# Fitting a nanobody to a DinB family protein

Our starting design is a 116-residue nanobody, modelled against the helices and neighbouring loops and strands of a bacterial DinB family protein.

Target: DKWSIHQILIHVTDSEILSTHRLRKVLAEEEPLLLSFNQEAWVDHLGYERLDREQHMLLFQMLRASMLPLLENLTSAQLDRVGQYPDGARFTFKELLEYRVQHVRDHLAQIARVKQAFREDKV

Starting nanobody: QVQLQESGGGLVQPGGSLRLSCAASGDKVVFIERGWYRQSPGKQRELVATIGMDGDTNHVYSVKGRFTISRENAKNAWYLQMNSLKPEDTGVYYCHARALNGDESWGQGTQVTVSS

In silico complex, binder last:
Amino acid sequence: DKWSIHQILIHVTDSEILSTHRLRKVLAEEEPLLLSFNQEAWVDHLGYERLDREQHMLLFQMLRASMLPLLENLTSAQLDRVGQYPDGARFTFKELLEYRVQHVRDHLAQIARVKQAFREDKV
Amino acid sequence: QVQLQESGGGLVQPGGSLRLSCAASGDKVVFIERGWYRQSPGKQRELVATIGMDGDTNHVYSVKGRFTISRENAKNAWYLQMNSLKPEDTGVYYCHARALNGDESWGQGTQVTVSS
Repeated sequence: DKWSIHQILIHVTDSEILSTHRLRKVLAEEEPLLLSFNQEAWVDHLGYERLDREQHMLLFQMLRASMLPLLENLTSAQLDRVGQYPDGARFTFKELLEYRVQHVRDHLAQIARVKQAFREDKV
Repeated sequence: QVQLQESGGGLVQPGGSLRLSCAASGDKVVFIERGWYRQSPGKQRELVATIGMDGDTNHVYSVKGRFTISRENAKNAWYLQMNSLKPEDTGVYYCHARALNGDESWGQGTQVTVSS
């Protein structure tokens, strides 16, 4: 019912792949269509337990590093560029970037809760 | 201020279906997470399902395969389709939203009763 720390780390990397794609599309294309994903399906059907945690952590780092030059000296016009999801939801580049930061923070908090639960069970 | 209003609750037989709706009104806000929670008699409120800003969904194990969260951004609404309802699904269902600015909003709740 609850994701393991391993699953959370793989998921965060998969989410970063999609976020990198979305952010680049919004900077490069006019009002592009953005991809949604069913994160439960990815966790359940991609064999997360067999995936290499260290490889995915390195991929996450490299995805983040690849975005840094694109984030340098963003203009107000670039921050206001918009992408659209199939259900008609529209978000600016700024909002998508802020959400990406919050998404990682939420999963770090989730990992902390899993670690706390493990410590309490050992008592 | 953002106000959330649920609708679609009611009495249904085991095996039946209901569709809950949550409509948001008030200030224009970017929601990073929309969800449904429920509170069964004598229990604490528990998460049922969420849908994120990028369209990703999460459902708790007890409802996977039976309940589906979705959203309709043009109506500023999200939904919970509840199929194959069981007596243990009985409770008050609350919609919930978390905004990018950190604010949280809750609906007032709608009763779902699964009984023969």

Every structure and binding effect here comes from computation, not measurement. Numbering runs sequentially along each chain, without an antibody scheme.

The binder's Ile32 (CDR1), Met53 and Asp54 (CDR2) gather around target Tyr99. In CDR3, Leu100 rests against target Glu95 and Glu98, while Arg98 forms a salt bridge with target Asp106. Framework residues Lys64 and Arg71 pair with target Asp44 and Asp87. All mutations are in the binder, and each design is built on and compared with the current lead, initially this one.

## CDR2 and the target's Arg22

With Asp54→Met/His59→Ser, is binding tightened or loosened?

Result: Seemingly neither, by prediction, so the current lead stays. Met54 gives up the salt bridge to target Arg22 but reaches target Leu96, and Ser59 loses histidine's hydrogen bonds to target Glu40. Added hydrophobic contact may offset the polar losses.

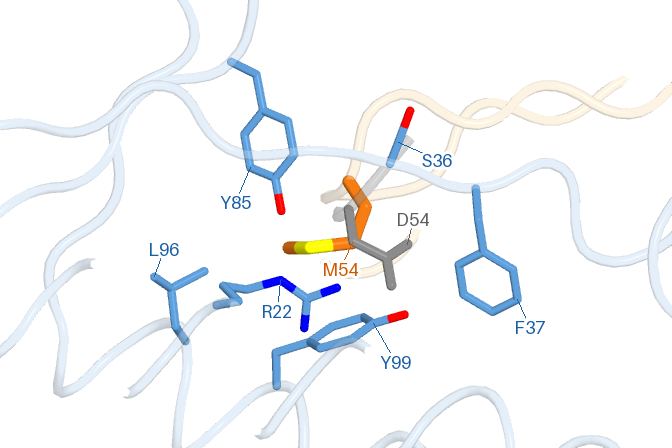
Asp54→Met, with the old side chain gray, the new one orange, and target residues including Arg22, Leu96 and Tyr99 blue. These views use one predicted model apiece and draw its polar contacts as dashes; some don't hold up in repeat predictions, and the text doesn't count them.

What happens to binding with Gly52→Ser/Asp54→Glu?

Result: It is predicted to stay put, and neither mutation is kept. Ser52, like glycine, only grazes target Tyr99. The longer Glu54 pairs with both Arg22 and Arg100 of the target, yet the extra contacts bring no evident benefit.

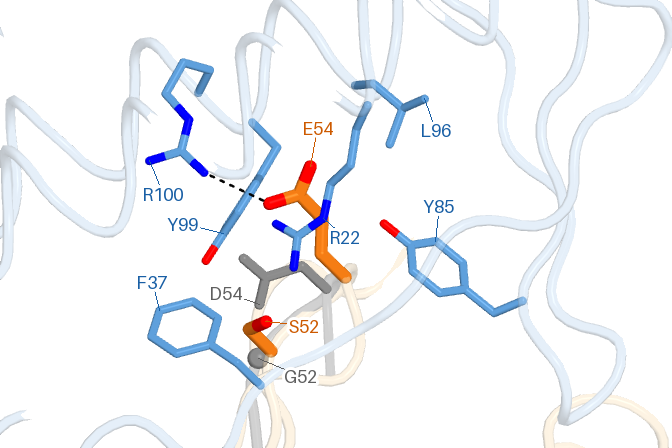
Gly52→Ser/Asp54→Glu beside target Arg22, Tyr99 and Arg100.

## CDR1 and the target's Tyr99 helix

Up, down or flat: how does Arg34→Gln affect binding?

Result: Flat, as computed, so Arg34 stays. Neither side chain makes lasting contact with the target, which probably explains the indifference.

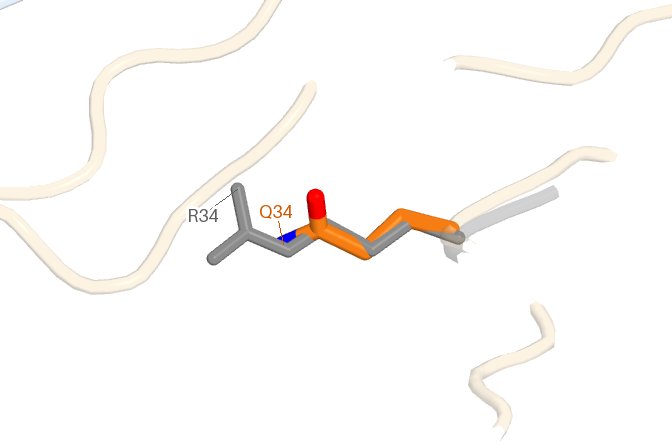
Arg34→Gln, with no target residue near enough to draw.

Claim: Ile32→Phe makes a better binder than the current lead. Agree or disagree?

Result: Agree; it is predicted to bind better and becomes the current lead. Isoleucine touches only target Tyr99, whereas phenylalanine also reaches Gln102, His103 and Asp106. The broad ring seems suited to spanning successive turns of this helix. Binder Asp54 also gains a hydrogen bond to target Tyr99, and binder Leu100 now leans on that tyrosine.

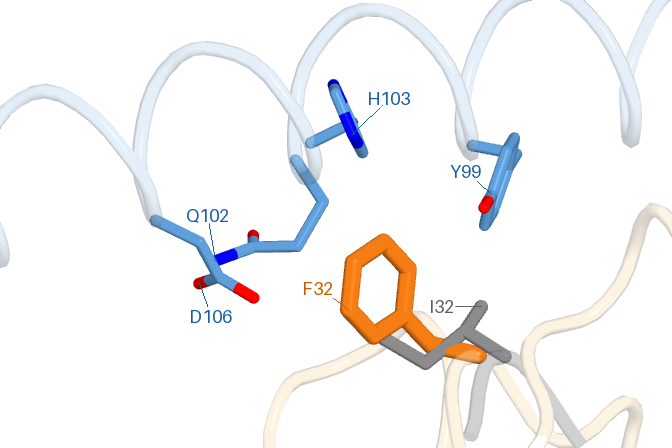
Ile32→Phe with target Tyr99, Gln102, His103 and Asp106.

What should we expect of Phe32→Ile/Met53→Ile, relative to the current lead?

Result: Predicted binding is severely impaired, and the pair is dropped. It removes both the ring and a flexible methionine that fits against target Phe91, Glu95, Leu96 and Tyr99. The nanobody cannot be placed reliably, so no new contacts help us divide the blame.

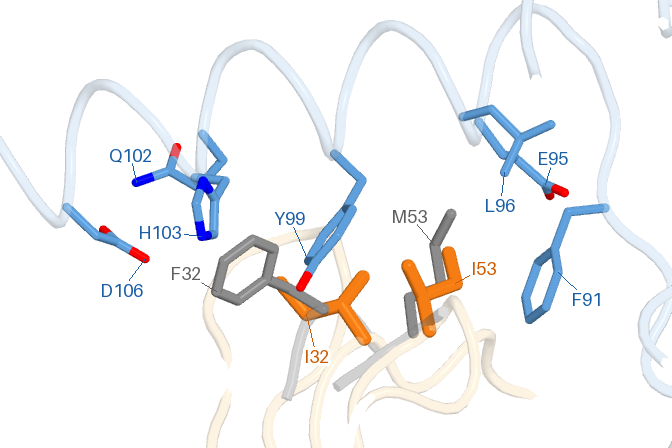
Phe32→Ile/Met53→Ile with target Phe91, Leu96, Tyr99 and His103.

## CDR2 and CDR3

Does Thr57→Tyr tighten or loosen binding?

Result: Seemingly neither in the model, so Thr57 stays. Threonine just brushes target Gln39 and Glu40, while tyrosine lies against target Asn38 and Glu40 and hydrogen-bonds to the former. That bond may be worth little more than the one to water it replaces.

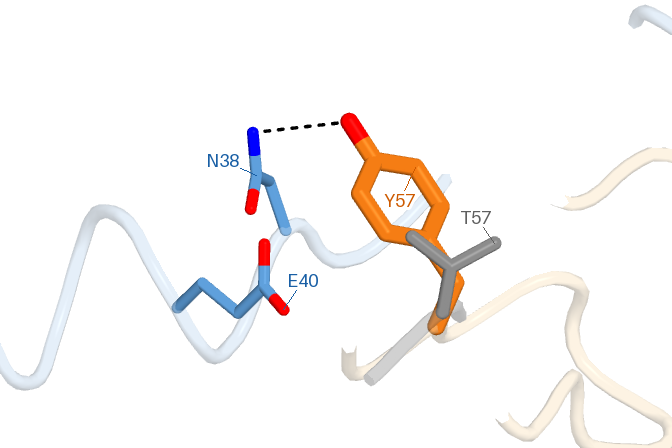
Thr57→Tyr beside target Asn38 and Glu40.

What happens to binding with Asp56→Leu/Leu100→His?

Result: It is expected to go down, and the current lead holds. Leu56 cannot make aspartate's hydrogen bond to the backbone of target Gln39. His100 abandons leucine's place against target Glu95, Glu98 and Tyr99, and binder Phe32 slips off target His103 and Asp106. Either mutation could be responsible.

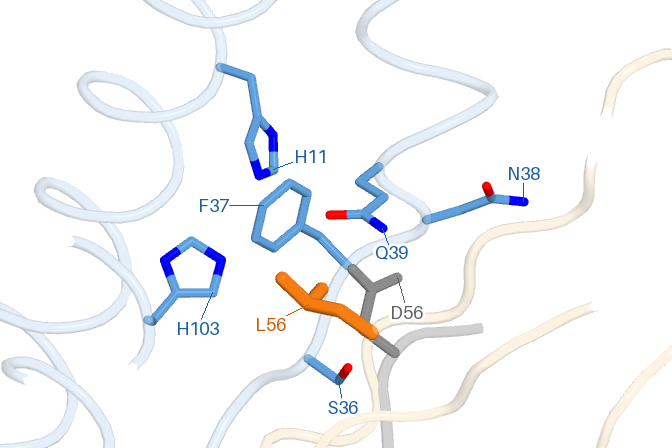
Asp56→Leu near target Phe37, Asn38 and Gln39.

Up, down or flat: where does Gly52→Glu/Asn101→Arg take binding?

Result: Up, by prediction, making this the current lead. Glu52 presses against target Tyr99 and hydrogen-bonds to it, where glycine hardly reached. Binder Arg101 replaces an unengaged asparagine and forms a salt bridge with target Glu98, though close to the like charge of target Lys94. Both additions plausibly help, but neither is tested alone.

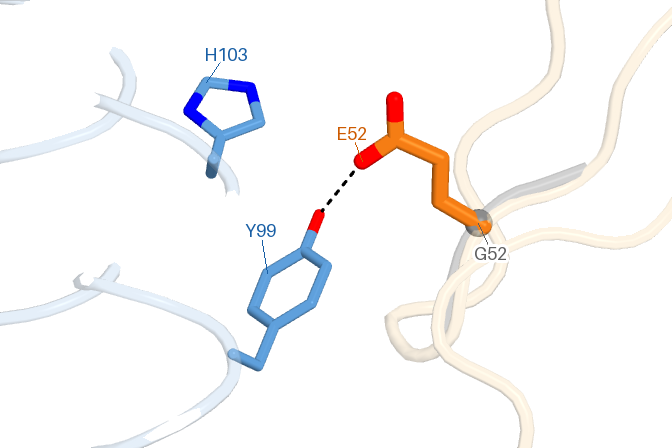
Gly52→Glu with target Tyr99 and His103.

Claim: Asp56→Ile binds better than the current lead. Agree or disagree?

Result: Disagree; computed binding is worse, and the mutation is dropped. Isoleucine still touches target Phe37 and Gln39 but, like leucine, forfeits the hydrogen bond to the Gln39 backbone. This stretch appears to prefer a polar partner.

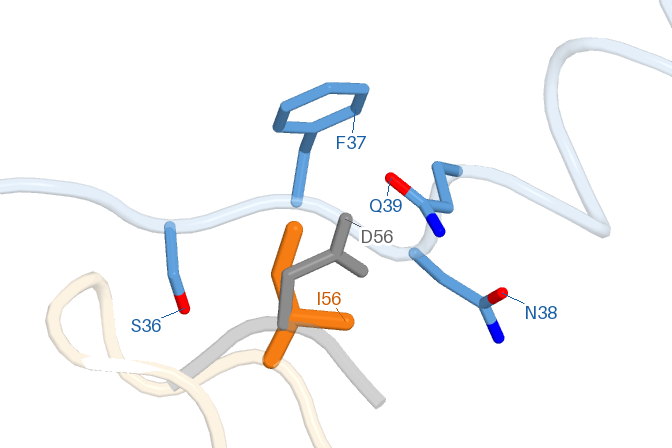
Asp56→Ile beside target Ser36, Phe37, Asn38 and Gln39.

## Around the target's Tyr99

What binding outcome should we expect from Phe32→Ile/Met53→Leu?

Result: Likely impaired, according to the model, so neither is kept. Ile32 falls short of target His103 and Asp106, while Leu53 retains target Phe91 and Tyr99 but loses Glu95 and Leu96. Thinner packing at either position could explain it.

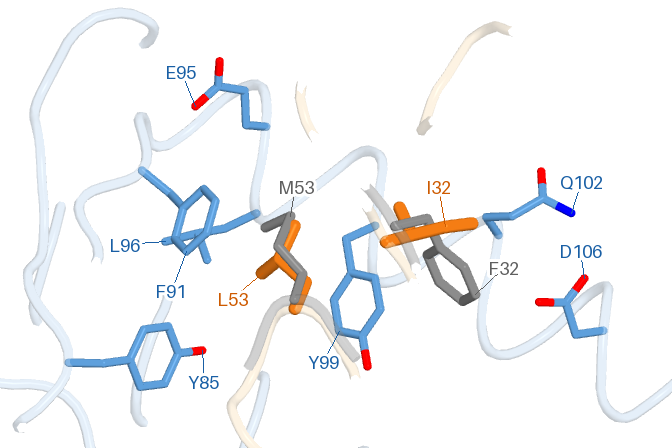
Phe32→Ile/Met53→Leu with target Phe91, Glu95, Leu96, Tyr99 and Asp106.

With Asp54→Ile/Thr57→His, is binding tightened or loosened?

Result: Neither, by the look of the prediction, and the current lead stays. Ile54 loses the salt bridge to target Arg22 but meets target Phe91, and His57 hydrogen-bonds to target Gln39. Binder Asp56 takes over the pairing with Arg22, perhaps cushioning the loss.

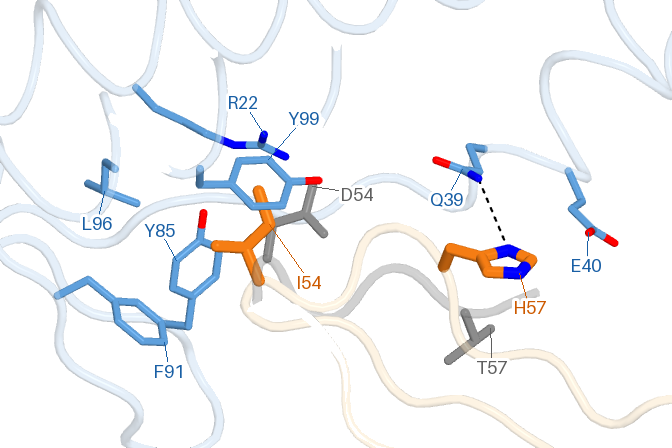
Asp54→Ile/Thr57→His with target Arg22, Gln39, Phe91 and Tyr99.

What happens to binding with Arg98→Ser/Leu100→Phe?

Result: It is predicted to go down, so both are discarded. Ser98 loses the salt bridge to target Asp106, and Phe100 trades target Glu95 and Tyr99 for Val101. Binder Phe32 again leaves target His103 and Asp106, so the cost may extend beyond CDR3.

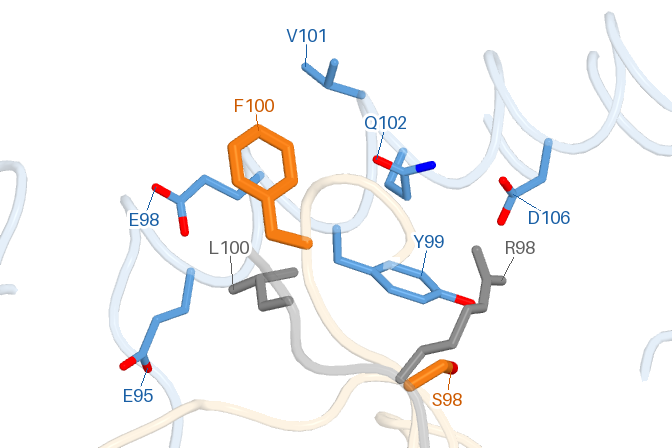
Arg98→Ser/Leu100→Phe with target Glu95, Glu98, Val101 and Asp106.

Up, down or flat: how does Phe32→Ile alone affect binding?

Result: Down, as computed, so Phe32 stays. Isoleucine keeps target Tyr99 and Gln102 but misses His103 and Asp106, and binder Asp54 loses its hydrogen bond to Tyr99. This isolated reversal supports the idea that the ring's reach matters.

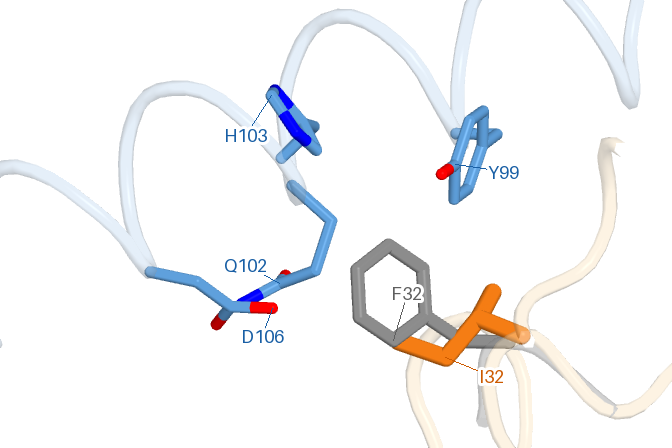
Phe32→Ile with target Tyr99, Gln102, His103 and Asp106.

## The target's backbone from Phe37 to Gln39

Claim: Phe31→Tyr/Asp56→Ser binds better than the current lead. Agree or disagree?

Result: Agree; modelled binding improves, and this becomes the current lead. Ser56 hydrogen-bonds to the backbone of target Phe37 and Gln39, and to the Gln39 side chain. A small hydroxyl that both donates and accepts may fit here better than aspartate. Neither ring at binder position 31 steadily touches the target, but the paired mutations leave the credit unsettled.

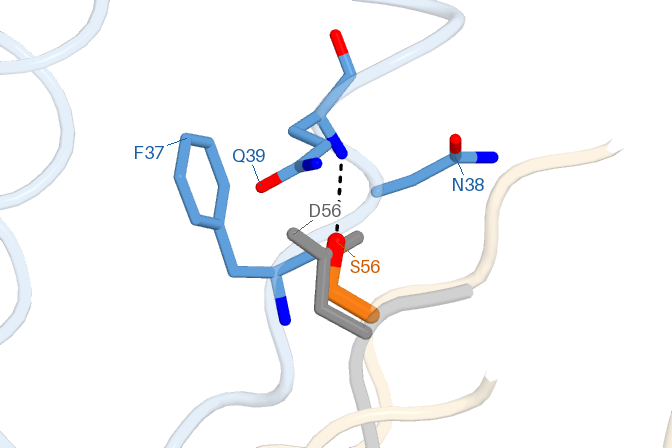
Asp56→Ser beside target Phe37, Asn38 and Gln39.

## The target helix from Glu95 to Asp106

What should we expect of Leu100→Tyr, relative to the current lead?

Result: Predicted binding is greatly impaired, so Leu100 stays. Tyrosine keeps target Glu98 but leaves Glu95 and Tyr99 for Gln102. As in the designs with histidine or phenylalanine here, binder Phe32 shifts from target His103 and Asp106 toward Glu98. Leucine may help seat that ring.

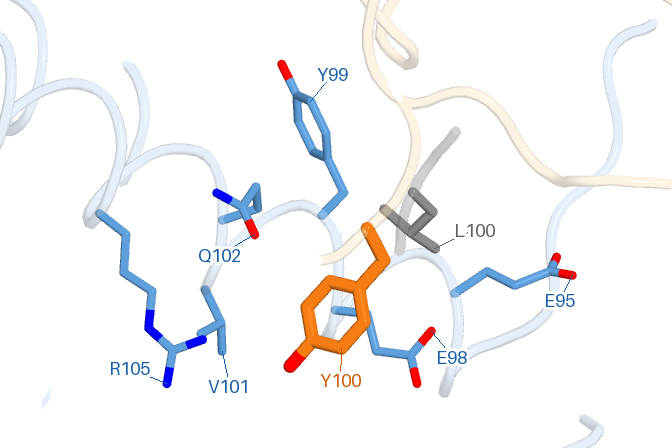
Leu100→Tyr with target Glu95, Glu98, Tyr99 and Gln102.

Does Phe32→Tyr/His59→Lys tighten or loosen binding?

Result: It loosens sharply in the prediction, and the pair is dropped. Tyrosine adds a hydroxyl to a closely packed ring, and lysine replaces a histidine bonded to target Glu40. No trustworthy bound arrangement emerges, so contacts cannot explain the loss.

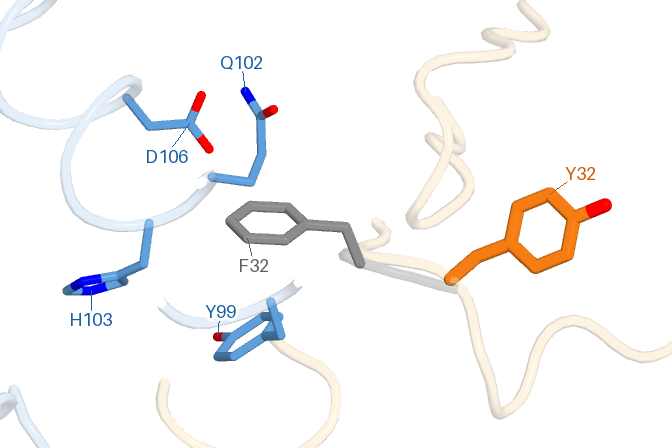
Phe32→Tyr with target Tyr99, Gln102, His103 and Asp106.

What happens to binding with Arg98→Thr/Leu100→Gly?

Result: It is expected to fall steeply, and the current lead holds. Neither new residue engages the target, so the salt bridge to target Asp106 and leucine's packing vanish together. Binder Phe32 shifts as before, suggesting that excess bulk at position 100 is not the only way to unseat it.

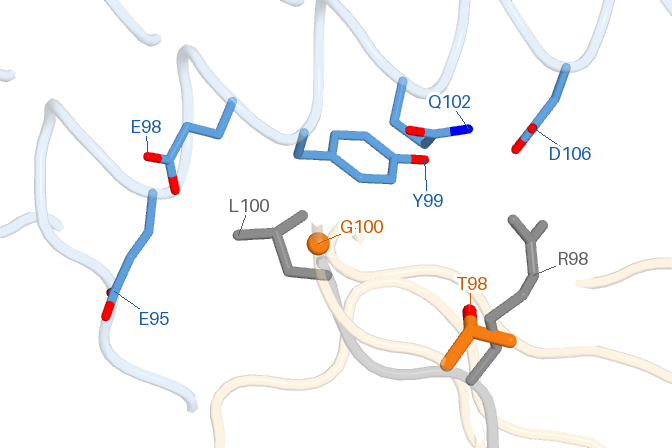
Arg98→Thr/Leu100→Gly with target Glu95, Glu98, Tyr99 and Asp106.

## The whole interface

The best design overall carries Phe31→Tyr/Ile32→Phe/Gly52→Glu/Asp56→Ser/Asn101→Arg. It is predicted to bind far better than the start, with a confidently modelled interface.

Final nanobody: QVQLQESGGGLVQPGGSLRLSCAASGDKVVYFERGWYRQSPGKQRELVATIEMDGSTNHVYSVKGRFTISRENAKNAWYLQMNSLKPEDTGVYYCHARALRGDESWGQGTQVTVSS

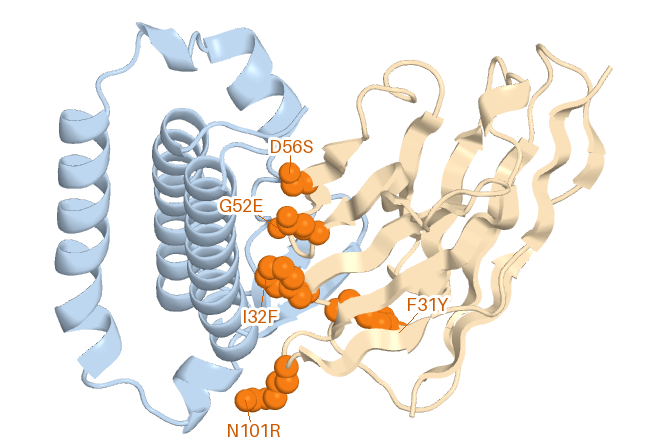
The final complex, with the target pale blue, the binder pale orange and side chains that differ from the start as orange spheres.

So what does this target want? The predictions favor close packing around its Tyr99 helix, supplied by binder Phe32, Met53 and Leu100. The case for Phe32 and Leu100 includes single mutations, whereas Met53 is only ever changed alongside Phe32.

Around that core, they favor polar partners: a small hydrogen-bonding residue at binder position 56 for the target backbone, Glu52 for target Tyr99, and arginines at binder positions 98 and 101 for target Asp106 and Glu98, respectively. These particular choices rest on paired mutations. Binder positions 34, 54 and 57 appear tolerant of the substitutions tried.

The predictions argue against isoleucine at binder position 32, branched hydrophobic residues at 56, and rings or glycine at 100, and they urge caution with tyrosine at 32. They favor new contacts that leave the packing along the helix intact.